Q: How does a nanobody grip a site where exposed proline, valine and isoleucine side chains lie among charged groups and loop backbone? It has to cover the greasy parts without stranding the polar ones. The target is a lipocalin-like domain-containing protein from Chitinophaga.

Target sequence: MKHMLYITIFTLLLSCSKNKAHINEPLLGKWQLSINAYSIGGPIQEHAADPAKPVIVEFKKDGTYTNSADSKYTQYSADGNRIKLTGPGATSVTLQFTITGTTLMLTPIEPMCIEGCYTKYNAVK

Starting nanobody: QVQLVESGGGLVQAGGSLRLSCAASGFTLSNYNTYWYRQAPGKEREWVAAIYRVRGTTRYADSVKGRFTISRDNAKNTVYLQMNSLKPEDTAVYYCNVVNIGPYGELLNYWGQGTQVTVSA

Predicted starting complex, target first:
Amino acid sequence: MKHMLYITIFTLLLSCSKNKAHINEPLLGKWQLSINAYSIGGPIQEHAADPAKPVIVEFKKDGTYTNSADSKYTQYSADGNRIKLTGPGATSVTLQFTITGTTLMLTPIEPMCIEGCYTKYNAVK
Amino acid sequence: QVQLVESGGGLVQAGGSLRLSCAASGFTLSNYNTYWYRQAPGKEREWVAAIYRVRGTTRYADSVKGRFTISRDNAKNTVYLQMNSLKPEDTAVYYCNVVNIGPYGELLNYWGQGTQVTVSA
Repeated sequence: MKHMLYITIFTLLLSCSKNKAHINEPLLGKWQLSINAYSIGGPIQEHAADPAKPVIVEFKKDGTYTNSADSKYTQYSADGNRIKLTGPGATSVTLQFTITGTTLMLTPIEPMCIEGCYTKYNAVK
Repeated sequence: QVQLVESGGGLVQAGGSLRLSCAASGFTLSNYNTYWYRQAPGKEREWVAAIYRVRGTTRYADSVKGRFTISRDNAKNTVYLQMNSLKPEDTAVYYCNVVNIGPYGELLNYWGQGTQVTVSA
């Protein structure tokens, strides 16, 4: 009967978490866009964000996501080094993330930029 | 409301020409890289041409170089694909696409519904 009990417990845990955002503690908080990287016809180039027009993204403990320049996505879920963004009426996107010190780097995986692309953010204090 | 709408497809004889249009609404195309793709029945979607933000640099797949020309009219917020010297192998549904990072770090992921091009022998 222990075998049946473990299956039940496992199933209930999966059911309880299926609609809940996955949380990653280092990701939490506000991040200010510092670099966009994309191609203009050749290799990827980094472009500095305009400091007169700050862009802030925020990952909240309750699974809420905000981007001051883009309201399409309102929720996130983190799993390993990946973030899935969702929003009402929006096709979801999947990003890979890397945090090095106070720098967050986001790279679209699905969809993927043909030449590659990424964004970098600095943590907001 | 954001849309990409392709038009200009049709049936044409080999050696003929067609001009495809990709009209955008809800965002400014010239701030982003714009791509044409095509997909023939039973084949993977393949890249055809690109027009890039900033300077309007253009690039082409080897299979269409010298025959196809991509261009952009900023006043009409529209990208074009001029297709000359068409071959039966060019038969496909043609899609325009904007999948890239915008000026403010926003990820765009827009595809048109596609327009059919059929080239008869």

A: That takes a match in both shape and chemistry. Every structure and outcome here is computed, and none of these binders has been made or assayed. Each design mutates the best binder so far, the incumbent, and is compared with it. Numbering runs sequentially along each chain, without an antibody scheme.

Q: What happens with Glu106His and Leu107His in CDR3?

A: The design underperforms badly in silico. In the starting binder, Glu106 rests against target Asp70, and Leu107 covers target Val93, Pro108 and Pro111. The mutant cannot be placed reliably, so its contacts are unknown. Polar histidine may suit that nonpolar patch poorly, though either mutation could be responsible.

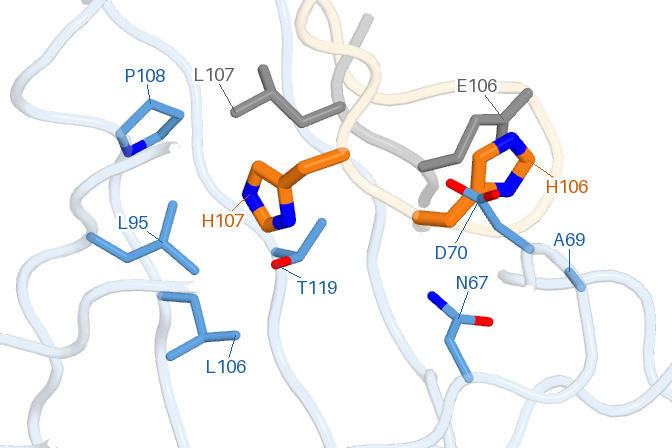
Glu106His and Leu107His are shown near target Asp70, Leu95 and Pro108, with old side chains gray, new ones orange and target residues blue. These views use one predicted model apiece and draw its polar contacts as dashes; only those that persist from model to model count as bonds in the text.

Q: And Tyr52Phe in CDR2 with Val99Glu in CDR3?

A: This pair is predicted to bind far more weakly. Binder Tyr52 lies along target Ser39, Ile40 and Gly41 and hydrogen-bonds to target Glu115, while Val99 touches target Pro111. No dependable complex emerges, but phenylalanine lacks the hydroxyl for that bond, and glutamate brings charge to a nonpolar contact. Both plausibly cost something.

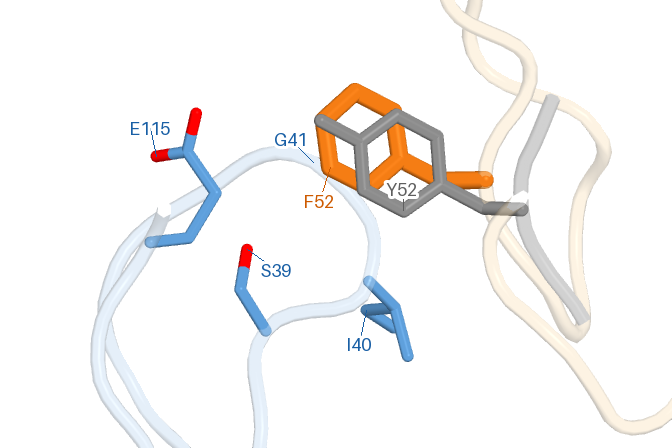
Tyr52Phe is shown with target Ser39, Ile40, Gly41 and Glu115.

Q: What if Val99Glu comes with Asn109Lys?

A: It underperforms the incumbent in silico. Both original residues contact target Pro111. After mutation the binder shifts: Glu99 hydrogen-bonds to the backbone of target Ile114, which Lys109 only grazes. The backbone of binder Pro103 also trades its bond to target Asn36 for one to Asn67. The new bonds apparently do not repay the loss of the original fit.

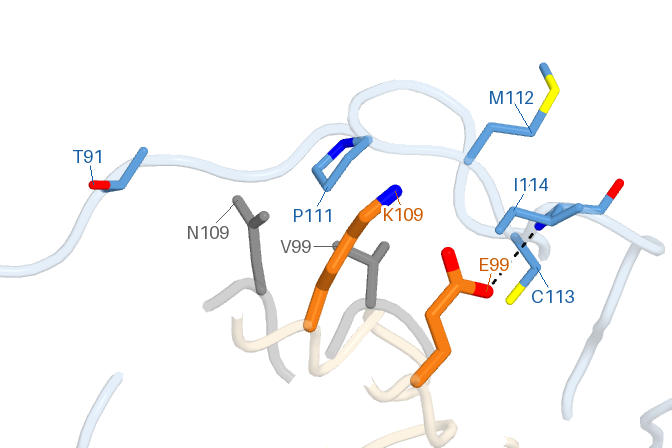
Val99Glu and Asn109Lys are shown with target Thr91, Pro111 and Ile114.

Q: How about Val54Ile in CDR2 and Tyr104Arg in CDR3?

A: This design is predicted to bind more tightly, and it becomes the incumbent. Binder Tyr104 leans on target Lys53 and Val55. Arg104 keeps the Val55 contact, reaches target Ala69 and hydrogen-bonds to the Lys53 backbone, as suits a long side chain tipped with donors. Ile54 only brushes target Tyr38 and Ile40, whereas Val54 sits against Ile40. Some contacts elsewhere go, including binder Gly105's backbone bond to target Asn36. Arginine looks the likelier contributor, but its effect is not isolated.

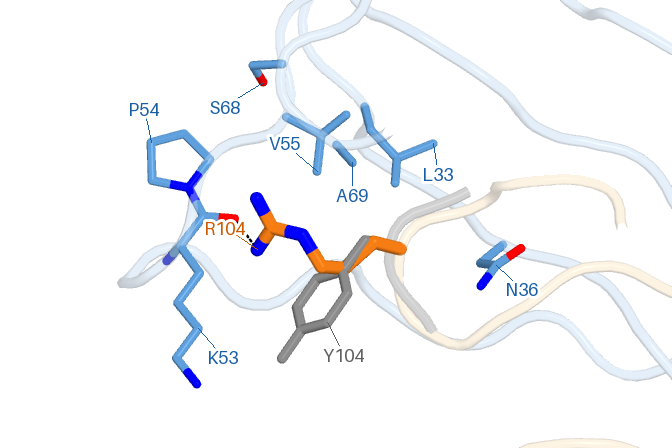
Tyr104Arg is shown with target Lys53, Val55 and Ala69.

Q: With those carried forward, what do Val99Leu and Arg104Lys do?

A: Predicted binding becomes much weaker. Binder Val99, which touches target Ile114 in this incumbent, gives way to a leucine against target Pro111 and Met112. Lys104 retains target Ala69 but loses Val55 and the bond to the Lys53 backbone. Binder Leu107 also loses target Pro111. Lysine may lack arginine's reach, or the larger leucine may displace its neighbors.

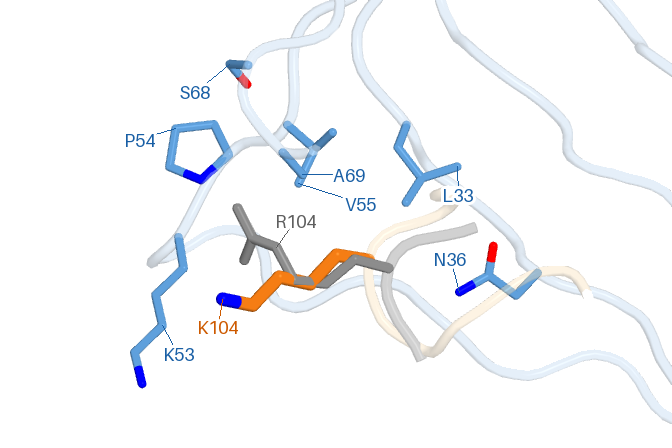
Arg104Lys is shown with target Lys53, Val55 and Ala69.

Q: What about Val99Arg with Gly102Pro?

A: In silico, it falls far below the incumbent. Binder Val99 contacts target Ile114, and the Gly102 backbone hydrogen-bonds to target Asn36. The mutant's placement is uncertain. Proline restricts the backbone and removes its amide hydrogen, while arginine adds bulk and charge, so either could disturb CDR3.

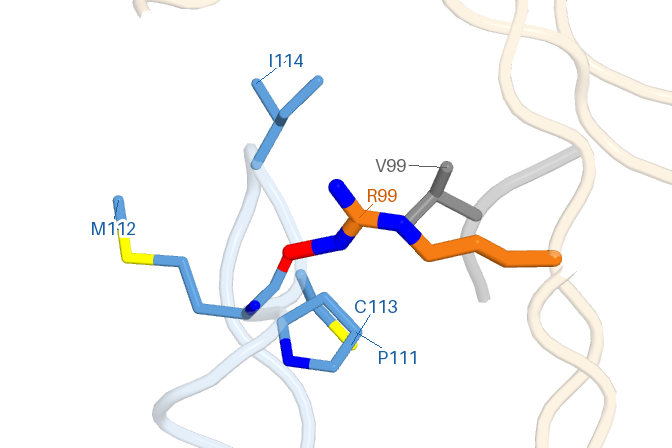
Val99Arg is shown with target Pro111, Met112, Cys113 and Ile114.

Q: Suppose the mutations are Arg53Phe and Leu107Val?

A: Much weaker binding is predicted. Binder Arg53 lies against target Tyr38 and Ile40, and Leu107 spans target Val93, Pro108 and Pro111. Without a trustworthy mutant structure, the reasons are tentative: valine may be too short for that patch, and phenylalanine cannot bend as arginine does.

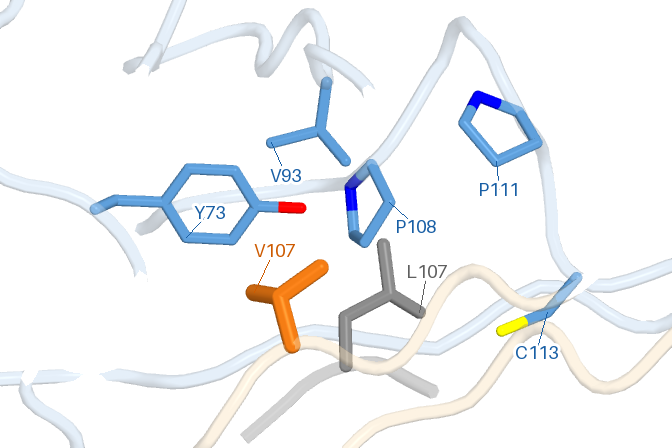
Leu107Val is shown with target Val93, Pro108 and Pro111.

Q: How do Ile101Leu and Leu107Phe fare?

A: They outperform the incumbent in silico, and both are carried forward. Binder Ile101 contacts target Asn36, Tyr38 and Cys117, whereas Leu101 lies along target Cys117, Tyr118 and Thr119. Phe107 still covers target Val93, Pro108 and Pro111, and its backbone gains a hydrogen bond to target Lys72. Aromatic faces often sit well on proline rings, and leucine's different branching may fit the strand better. The gain belongs to the pair.

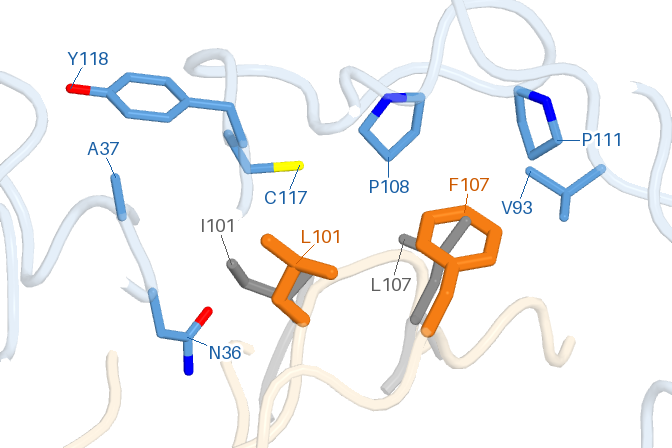
Ile101Leu and Leu107Phe are shown with target Val93, Pro108, Pro111, Cys117 and Tyr118.

Q: What comes of Asn100Tyr and Leu101Phe?

A: The design underperforms by a wide margin in silico. Binder Asn100 skims target Cys113, and Tyr100 finds no consistent partner. Phe101 leaves the leucine's site for target Pro108, Pro111, Met112 and Cys113. Binder Arg59 gains a salt bridge to target Glu115, but binder Asn33 and Tyr35 lose their respective bonds to target Ser39 and Glu115. The added bulk seems to unsettle the interface as far as CDR1.

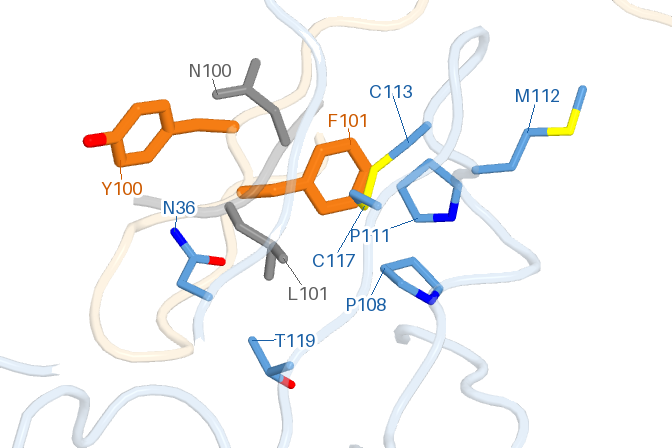
Asn100Tyr and Leu101Phe are shown with target Pro108, Pro111, Cys113 and Cys117.

Q: And Tyr35Asn in CDR1, together with Arg53Lys?

A: That binder is expected to bind far more weakly. Its original Tyr35 covers target Ile114 and hydrogen-bonds to target Glu115, but Asn35 hardly reaches Ile114. Lys53 preserves arginine's contacts with target Tyr38 and Ile40, which points toward the missing tyrosine as the larger problem. Binder Asn33 again loses its bond to target Ser39, while Arg59 gains the salt bridge to target Glu115.

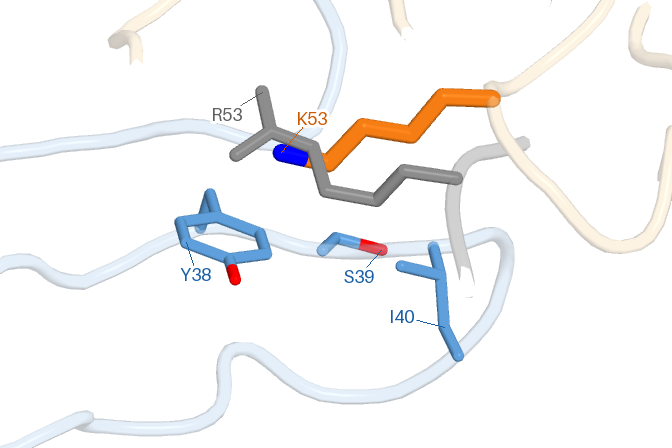
Arg53Lys is shown with target Tyr38, Ser39 and Ile40.

Q: What is the result of Arg53Tyr and Tyr110Ile?

A: It is a large drop in predicted binding. Binder Arg53 contacts target Tyr38 and Ile40, while Tyr110 only just meets target Lys72. The mutant has no reliable binding arrangement, so contacts cannot explain the drop. Both aromatic replacements at binder position 53 accompany losses, though neither comes alone.

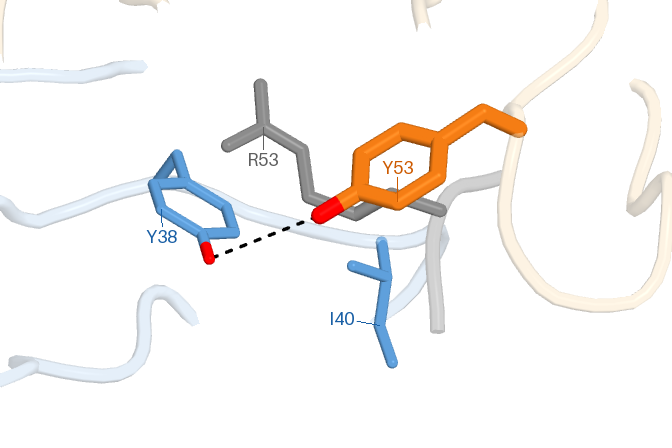
Arg53Tyr is shown with target Tyr38 and Ile40.

Q: How does Tyr35Ile with Tyr52Asn compare?

A: It greatly underperforms in silico. Both binder tyrosines hydrogen-bond to target Glu115, and neither replacement does. Ile35 contacts target Met112 and Ile114, and Asn52 bonds to target Ser39 while still touching Gly41 and Glu115. New contacts form elsewhere, but binder Asn33 and Arg59 lose their bonds to the target backbone at Ser39 and Gly41. Depriving a carboxylate of its donors is probably expensive.

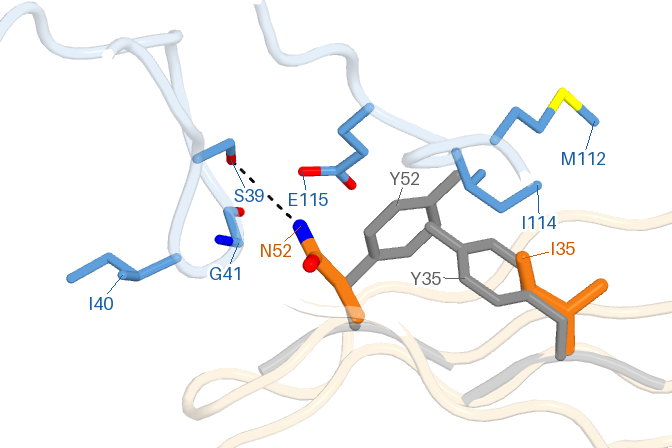
Tyr35Ile and Tyr52Asn are shown with target Ser39, Ile114 and Glu115, with the old binder overlaid on the new pose.

Q: And Tyr35Ile paired with Val99Ile?

A: Here too, binding is predicted to be much weaker. Ile99 keeps valine's contact with target Pro111, and Ile35 keeps target Ile114 but gives up Glu115. Binder Tyr52 loses target Ser39, and Arg59 loses its bond to target Gly41. This suggests that nonpolar contact alone is insufficient at binder position 35, although extra bulk at 99 may contribute.

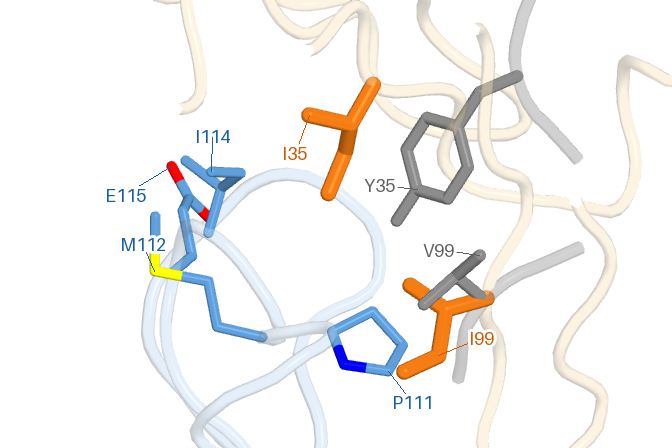
Tyr35Ile and Val99Ile are shown with target Pro111, Ile114 and Glu115.

Q: What do Tyr52His and Gly105Tyr give?

A: They give a design that underperforms severely in silico. Binder Tyr52 bridges the target's Ser39 to Gly41 loop and Glu115, while Gly105 lightly touches target Leu33, Asn36 and Thr119. The new contacts cannot be assigned with confidence. Histidine may not span the same gap, and a ring replacing glycine may crowd or reshape CDR3.

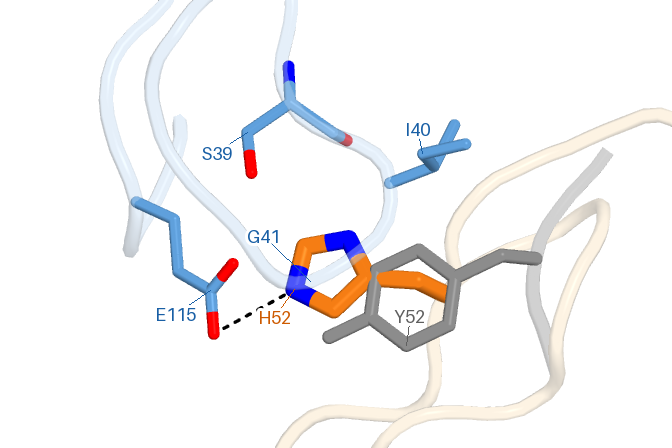
Tyr52His is shown with target Ser39, Ile40, Gly41 and Glu115.

Q: What about Asn100Gln and Phe107Leu?

A: The pair is predicted to bind far more weakly. Gln100 makes only glancing contacts, with target Tyr38, Glu115 and Cys117 as well as asparagine's partner, Cys113. Leu107 covers the same patch as phenylalanine but lacks the backbone bond to target Lys72, and binder Tyr52 loses target Ser39. This fits a useful role for the ring, although glutamine could share the blame.

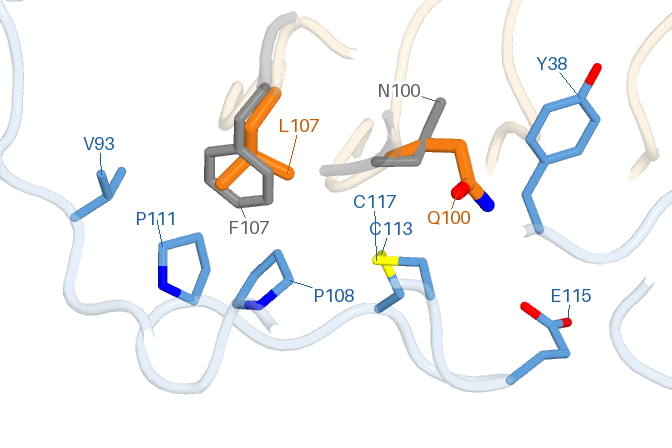
Asn100Gln and Phe107Leu are shown with target Val93, Pro108, Pro111 and Cys113.

Q: And if Phe107Leu comes with Val99Glu?

A: In silico, that strongly underperforms the incumbent. Glu99 leaves valine's partner, target Pro111, for Met112 and Cys113, bonding to the Met112 backbone. Leu107 makes backbone bonds to target Asp70 and Lys72 and keeps Pro108, but exchanges target Val93 and Pro111 for Tyr73 and Leu95. Added hydrogen bonds seem a poor trade for the packing around target Pro111.

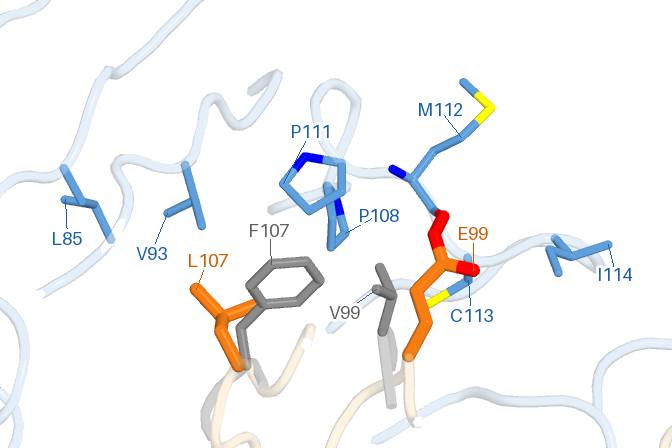
Val99Glu and Phe107Leu are shown with target Val93, Pro108, Pro111 and Met112.

Q: What happens with Leu101Tyr and Arg104Asn?

A: Predicted binding is about unchanged, so the incumbent stays. Tyr101 keeps leucine's contacts with target Cys117, Tyr118 and Thr119, adds Pro108 and hydrogen-bonds to Thr119. Asn104 loses arginine's bond to target Lys53 and merely brushes target Leu33, Val55 and Ala69. Elsewhere, binder Asn109 gains a bond to target Ser92, and Pro103 loses its bond to target Asn36. Gains and losses may cancel.

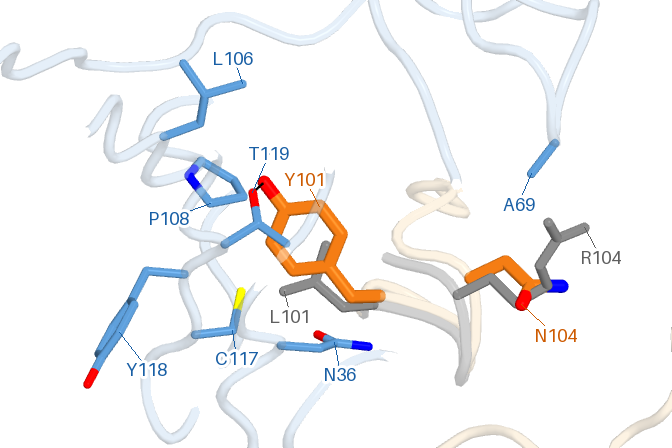
Leu101Tyr and Arg104Asn are shown with target Ala69, Pro108, Cys117 and Thr119.

Q: Which design is best overall?

A: The one carrying Val54Ile, Ile101Leu, Tyr104Arg and Leu107Phe. It is predicted to bind far more tightly than the starting nanobody, with a confidently modelled interface.

Its sequence: QVQLVESGGGLVQAGGSLRLSCAASGFTLSNYNTYWYRQAPGKEREWVAAIYRIRGTTRYADSVKGRFTISRDNAKNTVYLQMNSLKPEDTAVYYCNVVNLGPRGEFLNYWGQGTQVTVSA

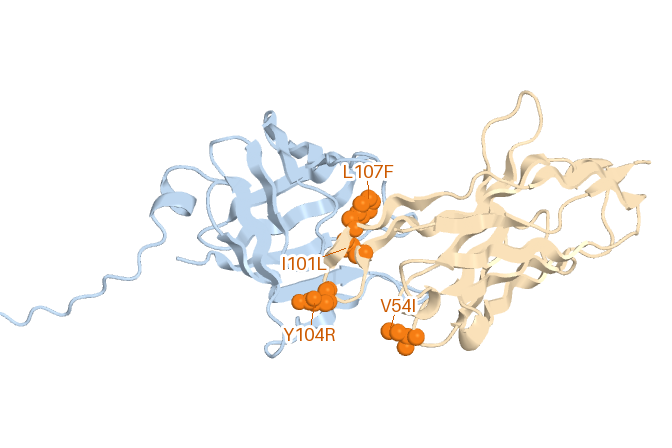
The whole complex is shown with the target pale blue, the binder pale orange and the side chains from Val54Ile, Ile101Leu, Tyr104Arg and Leu107Phe as orange spheres.

Q: So what does this target want from a binder?

A: The predictions favor nonpolar coverage combined with well-placed hydrogen bonds, though paired mutations make each positional preference an inference. Tyrosines at binder positions 35 and 52 supply both, covering target Ile114 and the Ser39 to Gly41 loop while bonding to target Glu115. Binder Asn33 and Arg59 hold that loop's backbone, and Arg53 lies against target Tyr38 and Ile40.

In CDR3, they favor a small nonpolar valine at 99, phenylalanine at 107 over target Val93, Pro108 and Pro111, and a long donor, arginine, at 104 for the target's Lys53 backbone. Leucine at 101 suits target Cys117 to Thr119; tyrosine may also fit there, although the design with phenylalanine fares poorly.

The predictions argue against charge or extra bulk at binder position 99, smaller or polar residues at 107, rings at 53, and replacing Tyr35, Tyr52, Gly102 or Gly105. A new hydrogen bond or salt bridge is no assurance of tighter predicted binding when established contacts are lost along the way.